The starting design was a 93-residue minibinder set against a 4'-phosphopantetheinyl transferase domain-containing protein from Rhodanobacteraceae. Its third strand ran between two target strands, pairing with both through backbone hydrogen bonds, while its second helix lay across an aromatic patch. All structures and outcomes here came from computation, and none was measured in an assay.

Target: MLPVGRHGALRFNWSHSGERALVAVARSVQPGIDLEHRARRTRDVQALARRFFAEAEATALARCDDAGRPLHFLRLWTAKEALLKAQGRGLAFGMDRVAVSVGPGAPELLAFEGEALEDWHLKELICDEAWVAALAWRGQPMEVRWRGDFE

Starting binder: MKDVVEAALRELLKEKGVKVYSLELDEDEEFVTIRVEFRAENEEAMDAVIRAIAFVYEVYGSEDEDMVIDVIAIIKSPKYENRWTVEFEVKKR

The two are predicted to dock like this:
Amino acid sequence: MLPVGRHGALRFNWSHSGERALVAVARSVQPGIDLEHRARRTRDVQALARRFFAEAEATALARCDDAGRPLHFLRLWTAKEALLKAQGRGLAFGMDRVAVSVGPGAPELLAFEGEALEDWHLKELICDEAWVAALAWRGQPMEVRWRGDFE
Amino acid sequence: MKDVVEAALRELLKEKGVKVYSLELDEDEEFVTIRVEFRAENEEAMDAVIRAIAFVYEVYGSEDEDMVIDVIAIIKSPKYENRWTVEFEVKKR
Repeated sequence: MLPVGRHGALRFNWSHSGERALVAVARSVQPGIDLEHRARRTRDVQALARRFFAEAEATALARCDDAGRPLHFLRLWTAKEALLKAQGRGLAFGMDRVAVSVGPGAPELLAFEGEALEDWHLKELICDEAWVAALAWRGQPMEVRWRGDFE
Repeated sequence: MKDVVEAALRELLKEKGVKVYSLELDEDEEFVTIRVEFRAENEEAMDAVIRAIAFVYEVYGSEDEDMVIDVIAIIKSPKYENRWTVEFEVKKR
């Protein structure tokens, strides 16, 4: 049992993949975080995207060359998972009801059914090359700070 | 206060499925640094560790908390089955 003195605004979310887990902690917003190891093999990512992702995302994925397609898929997946976890409804809400664009720069939220897009924040977390991670939250702009070593 | 917090963390982490191999709490004027080496075999055990992290934030609380999201890594040992290490710092009030 935790000691007395809980903070009602203290919020957290976590994710693990392979040999790592990440925890996001915040007081004023509900964070959503997702971490995925790149070595995890997901067969036929195009079929998964066509079935479960928004049409625009599946179209963008189809345009990737074979070498880049797995990473593009993981970047989409982690961003969408972070958003759904921050929203609090998870995969039951539907992966196709949130759409993200990924590219050389920062990811962009394209659509989120029932949500005002300007209220949402999405960032990719800088990890080593073996992992992809994303953090999302709704509300005010926030500074994201590492409080320990990823390595 | 350091000794009391360490004892509370050890009691919290004795919950189902967590085995603590080491726990160090180091405090200076600006920061509390926590390092825990533990075994967690399932999601319930990991959830207990995360609640222990939240406890440290509650006790020591950093300034500007309304404007910051902290990210903390928990790293699995390549040598030992289900053994993890977390090391993080919290800026004191």

Each design was made from the current lead, initially this binder, and its swaps were carried forward only if it outperformed that lead.

There was reason to expect that I74E+K76N made binding much weaker. Binder Ile74 had paired with target Ala21 and rested against target Val23. Glutamate left this nonpolar site for the like-charged target Asp149, and Asn76 lost the backbone bond to target Glu19, suggesting that this end of the strand had peeled away.

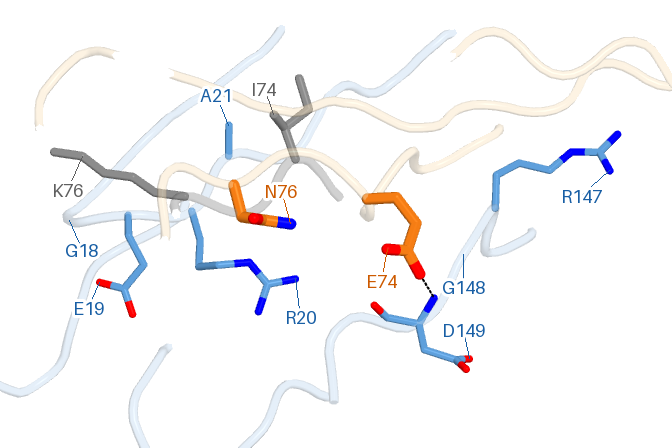
I74E+K76N near target Glu19, Ala21 and Asp149, with old side chains gray, new ones orange and target residues blue. In every panel, a dashed line is a polar contact in that particular model; the discussion ignores those that don't recur across predictions.

Once V71F+K76I was in the sequence, predicted affinity was far lower. Binder Phe71 kept valine's contacts with target Leu125 and Trp146 and added target Val144 and Arg145, while Ile76 still paired with target Glu19. These contacts did not explain the loss, though the ring may have been too bulky.

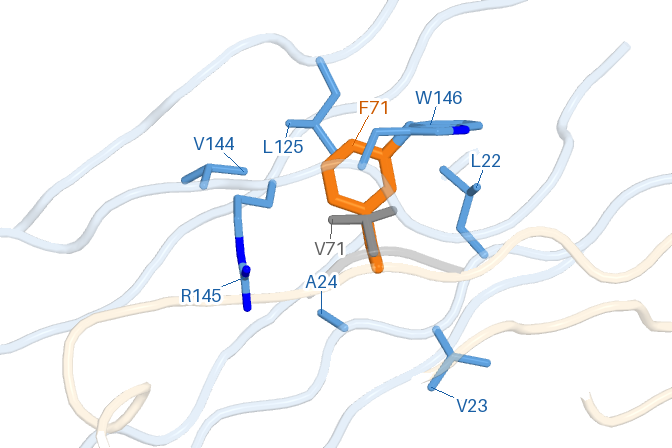
V71F among target Leu125, Val144 and Trp146.

The V68L+A73Y+I75R variant was predicted to associate less readily than the current lead. Binder Leu68 moved from target Arg145 to Glu143, and Tyr73 reached beyond alanine's partner, target Phe150, to hydrogen-bond with target Arg20. Binder Arg75, however, lost isoleucine's packing against target Arg20 and Glu151, which may have outweighed that gain.

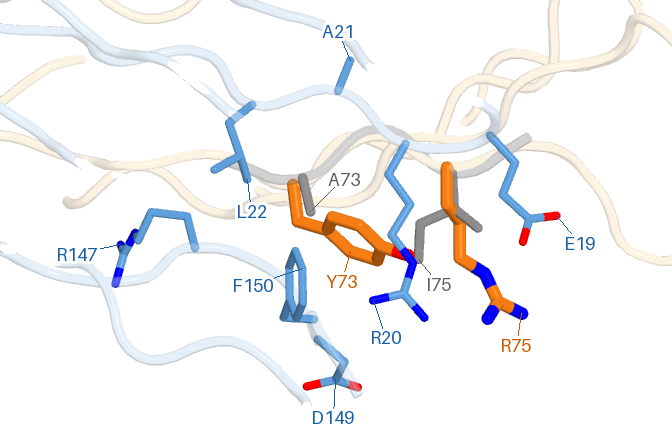
A73Y+I75R beside target Arg20, Leu22 and Phe150.

The modelled grip of E43K+I74Y+K76E neither tightened nor loosened appreciably. Binder Lys43 still touched target Trp14, Tyr74 kept its hold on target Ala21 and Val23, and Glu76 still paired with target Glu19. Both charge reversals were tolerated, and the tyrosine ring apparently supplied the nonpolar surface that isoleucine had.

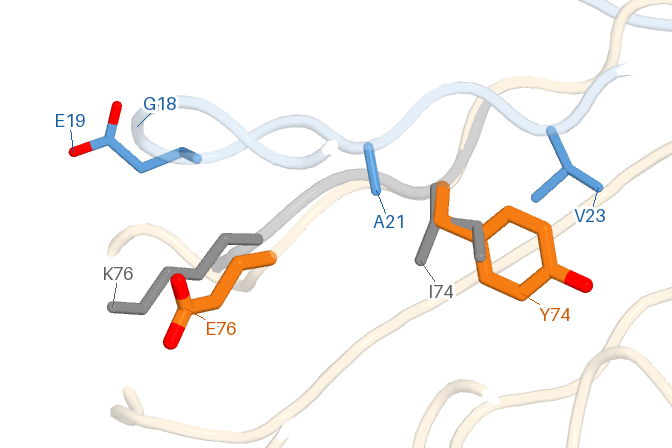
I74Y+K76E beside target Glu19, Ala21 and Val23.

Against the current lead, A45M+G61A+V71I gave stronger predicted binding and became the new lead. Binder position 45 had no steady target contact before or after, and position 61 only grazed target Arg27. Binder Ile71 retained valine's partners and also reached target Ala24, Ile33, Leu135 and Val144. Better filling of this hydrophobic pocket was the likeliest cause, though the swap was not tested alone.

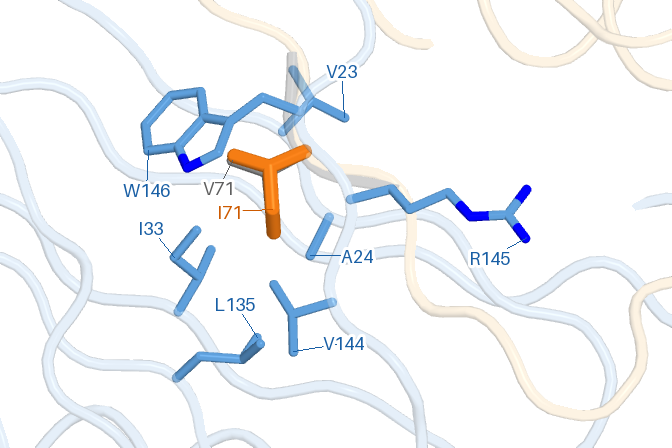
V71I among target Ala24, Ile33, Leu135, Val144 and Trp146.

K46K's neighbours aside, the next design, M46K+D70A, was expected to bind more strongly, and it took over as the current lead. Binder Lys46 lay against target Trp14 as methionine had. Binder Ala70 gave up aspartate's salt bridge to target Arg147 but kept its backbone pairing with target Val25, perhaps sparing the cost of burying a charge. The helix contacts also changed, with binder Met45 and Val49 meeting target Trp14 and binder Asn42 meeting target His16.

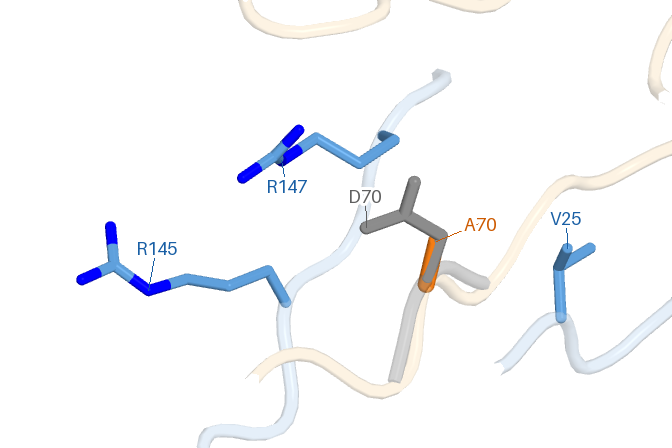
D70A near target Val25, Arg145 and Arg147.

With V68I+I69H in place, computed affinity fell sharply. Binder Ile69 had occupied a hydrophobic pocket formed by target Val29, Leu135, Trp137 and Met142. The pose shifted so that binder Ile68 took over the pocket, leaving His69 against target Arg145, valine's former partner. The strand had apparently slipped by a residue, keeping the polar histidine out.

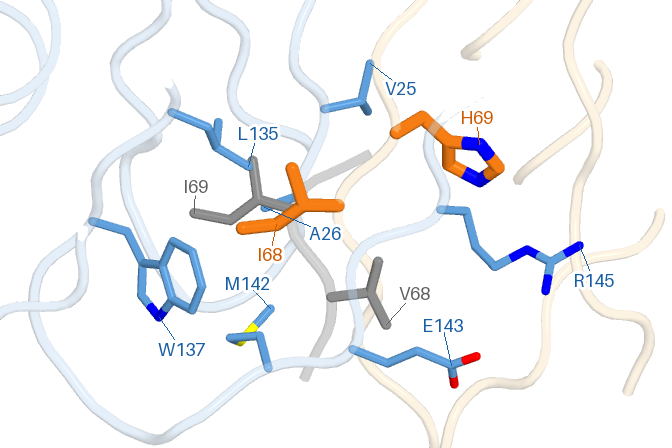
V68I+I69H near target Leu135, Trp137, Met142 and Arg145, with the old binder laid onto the new pose.

Predicted association was much poorer for F55Y+D66H+F88I than for the current lead. Binder position 55 made no steady contact either way, and position 88 remained marginal, near target Arg147. Binder His66 kept the hydrogen bond to target Ser28 but lost aspartate's salt bridge to target Arg27, a plausible cost, although the other swaps could have disturbed the binder's own fold.

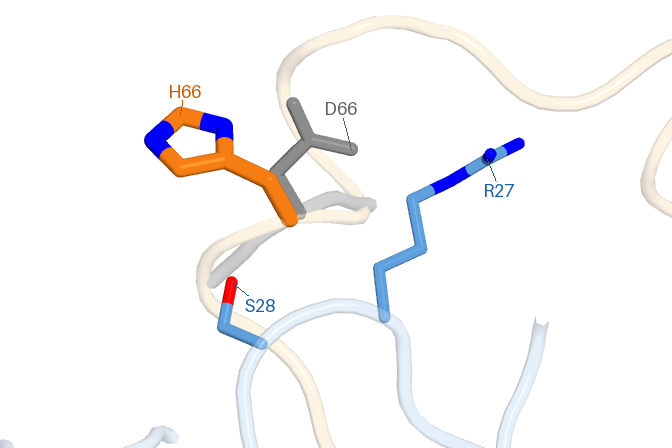
D66H beside target Arg27 and Ser28.

I74V+E89N left the predicted grip about the same. Binder Val74 lost isoleucine's packing against target Ala21 but kept the backbone bond to it and the contact with target Trp14. Binder Asn89 paired with target Arg147 just as glutamate had. A smaller hydrophobic side chain seemed sufficient at 74, and charge dispensable at 89.

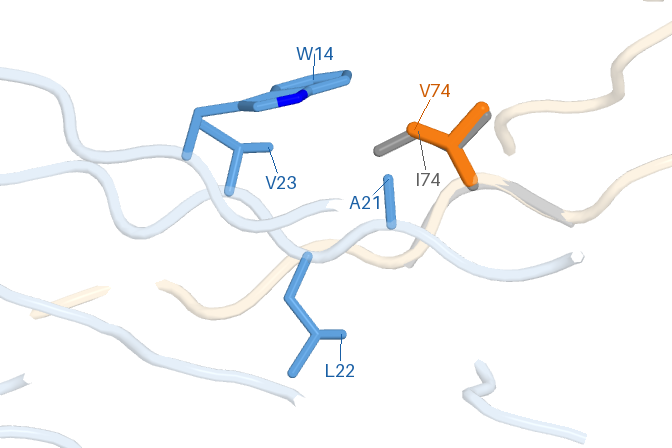
I74V beside target Trp14, Ala21 and Val23.

Compared with the current lead, V49E+I72A+K91R was far weaker in the prediction. Binder Glu49 lost valine's contact with target Trp14, and Ala72 kept its backbone pairing but lost isoleucine's packing against target Val23 and Arg147. Binder Arg91, replacing a peripheral lysine, came close to the like-charged target Arg145. Any of these could have contributed.

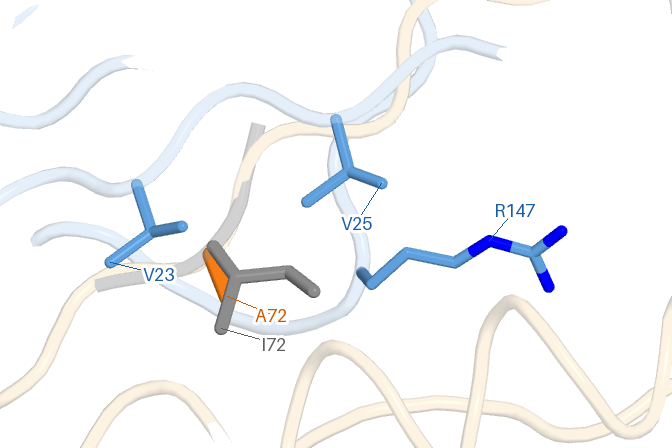
I72A near target Val23, Val25 and Arg147.

K46E+I71F+I74N gave reason to expect much weaker binding. Binder Glu46 stayed against target Trp14, but the pose shifted. Binder Phe71 left isoleucine's pocket for target Arg20, Leu22 and Phe150, and Asn74 paired with target Glu19 instead of Ala21. This fitted the earlier losses with a ring at 71 and a polar group at 74, without separating them.

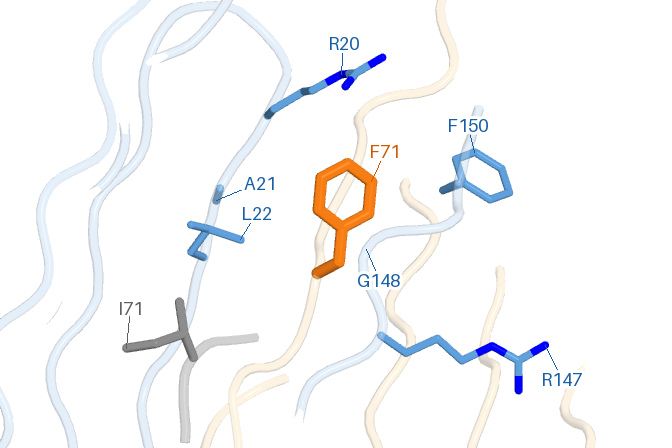
I71F near target Arg20, Leu22 and Phe150, with the old binder laid onto the new pose.

Once A54R+Y57F was introduced, predicted affinity was essentially unchanged. Binder Arg54 lay against target Phe12, which alanine had only brushed, without evident benefit. Binder Phe57 retained tyrosine's contacts with target Leu10 and Val25, suggesting that the hydroxyl was not needed.

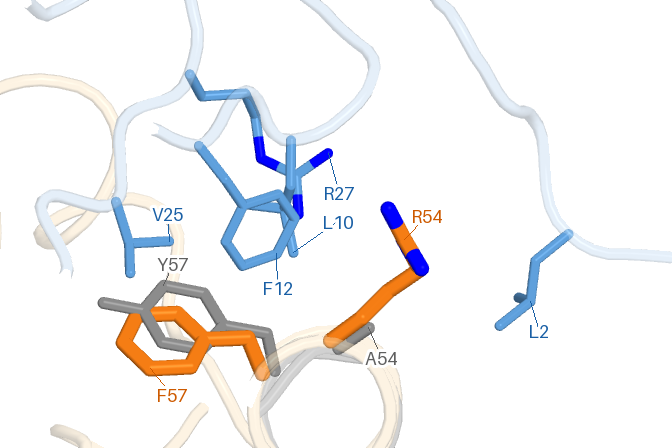
A54R+Y57F beside target Leu10, Phe12 and Val25.

The F88Q+E89Q variant was modelled as associating less readily than the current lead. Binder Gln89 kept glutamate's pairing with target Arg147, and position 88 stayed at the fringe of the interface, so their contacts offered little explanation. Because asparagine had been tolerated at 89, suspicion fell on the loss of binder Phe88, which may have supported the fold.

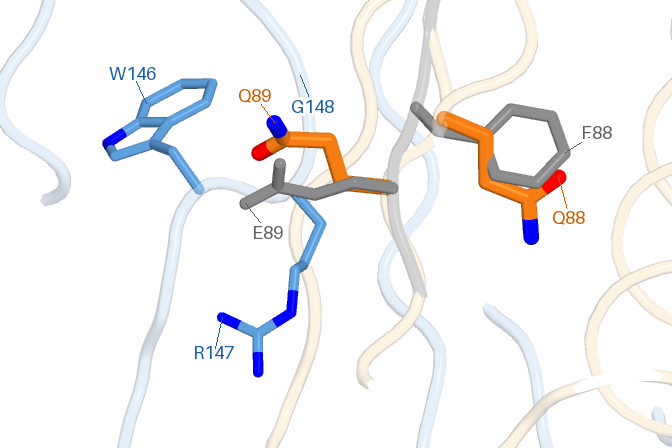
F88Q+E89Q near target Trp146, Arg147 and Gly148.

The computed grip of F31Y+E65F loosened. Binder position 31 only skimmed target Arg147 with either ring. Binder Phe65 traded glutamate's salt bridge with target Arg147 for packing against target Leu10, Val25, Ala26 and Arg27, while binder Met45 and Val49 left target Trp14. The new packing apparently did not repay those losses.

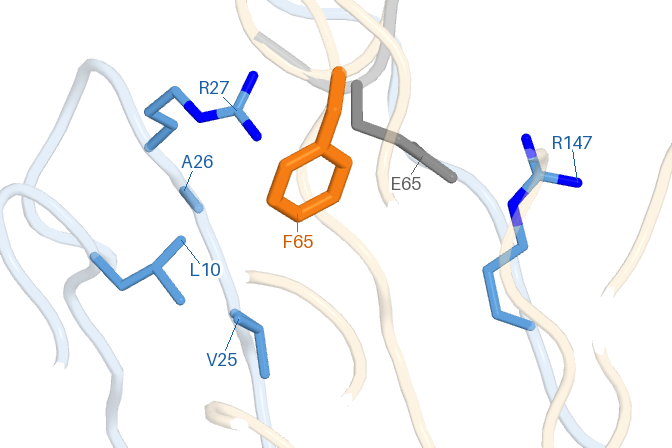
E65F near target Leu10, Val25, Arg27 and Arg147.

K46P+A70Q was roughly equivalent to the current lead in predicted binding. Binder Pro46 still met target Trp14, despite proline's tendency to strain helices. Binder Gln70 kept the backbone pairing with target Val25 and touched target Arg145 instead of Arg147, so a larger neutral side chain could be accommodated there.

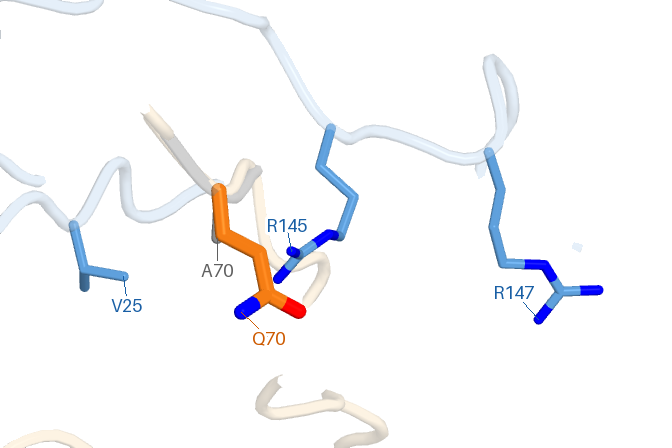
A70Q near target Val25, Arg145 and Arg147.

N42V+K46M was expected to make binding neither stronger nor weaker. Binder Val42 added target Trp14 to asparagine's contact with target His16, and the restored Met46 met that tryptophan as lysine had. The reversion hinted that D70A had driven the earlier gain, although Val42 might have masked a loss.

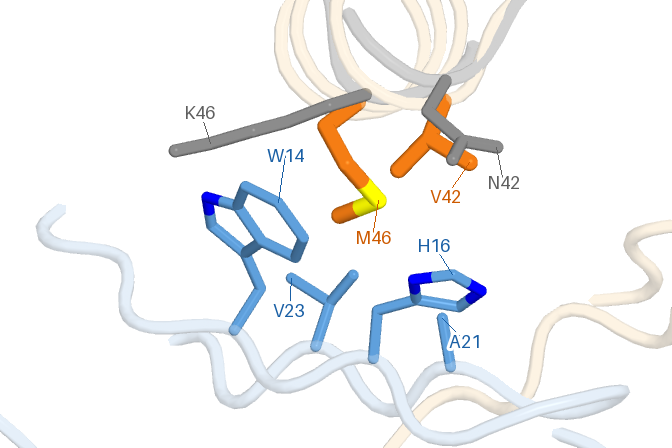
N42V+K46M beside target Trp14 and His16.

With D66Q+M67K+F88E in the sequence, predicted affinity was much lower. Binder Gln66 touched target Arg27 but no longer formed a salt bridge, Lys67 kept methionine's backbone pairing with target Glu143, and Glu88 stayed peripheral. As in the D66H design, binder Asp66 and Phe88 were removed together, so their effects could not be separated.

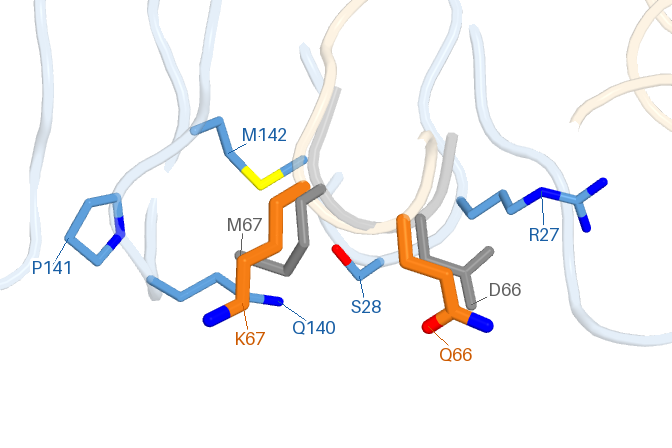
D66Q+M67K near target Arg27, Ser28 and Met142.

The V49W+I53V+I74Q variant was predicted to associate far less readily than the current lead, and its pose shifted. Binder Trp49 still reached target Trp14, but the shorter Val53 lost target Phe12 and only grazed target Val25. Binder Gln74 abandoned target Trp14 and Ala21 for Glu19, again suggesting that this site disfavored a side chain lacking a substantial nonpolar face.

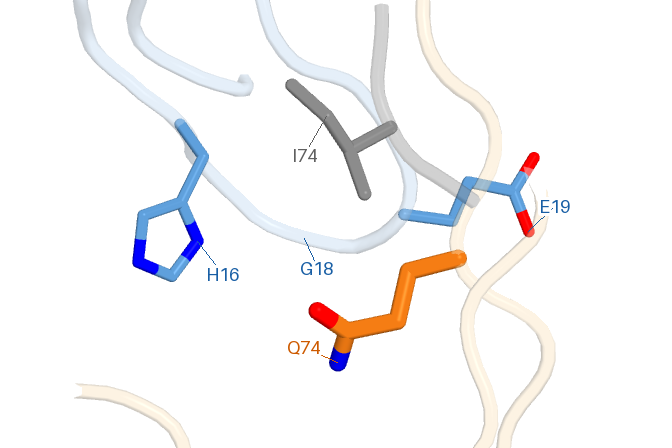
I74Q near target His16, Gly18 and Glu19, with the old binder laid onto the new pose.

The best design overall carried A45M+M46K+G61A+D70A+V71I. It was predicted to bind more strongly than the starting design, and its interface was modelled with confidence.

Final binder: MKDVVEAALRELLKEKGVKVYSLELDEDEEFVTIRVEFRAENEEMKDAVIRAIAFVYEVYASEDEDMVIAIIAIIKSPKYENRWTVEFEVKKR

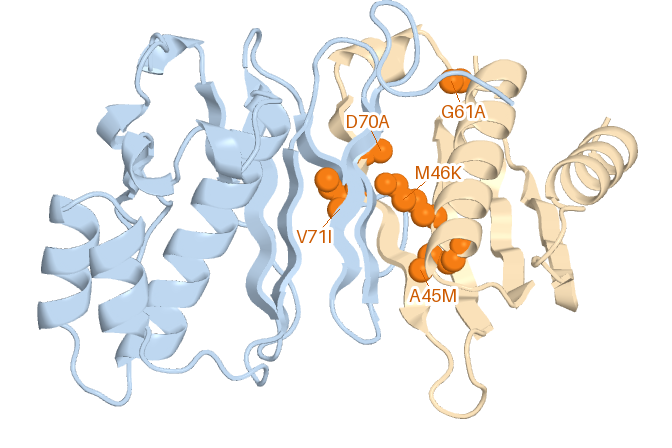
The final complex, with the target pale blue, the binder pale orange and side chains that differ from the start as orange spheres.

Taken together, the predictions favored a binder strand held in register between target residues 19–25 and 143–147 and anchored by branched hydrophobic side chains. Binder Ile69 suited the pocket around target Trp137 and Met142, and Ile71 the one around target Leu135 and Trp146. Binder position 74 accepted isoleucine, valine or tyrosine, and isoleucines at 72 and 75 appeared worth keeping. Alanine or glutamine suited binder position 70, while position 76 seemed to need its backbone pairing more than a particular charge.

On the binder helix, the predictions favored nonpolar cover for target Leu10, Phe12 and Trp14, supplied by Val49, Ile53 and an aromatic ring at 57, with position 46 fairly permissive. They also supported retaining binder Glu65 and Asp66 opposite target Arg147 and Arg27, along with binder Phe88. The binder changes to avoid, each seen only alongside other swaps, were histidine at 69, phenylalanine at 71, and glutamate, asparagine or glutamine at 74.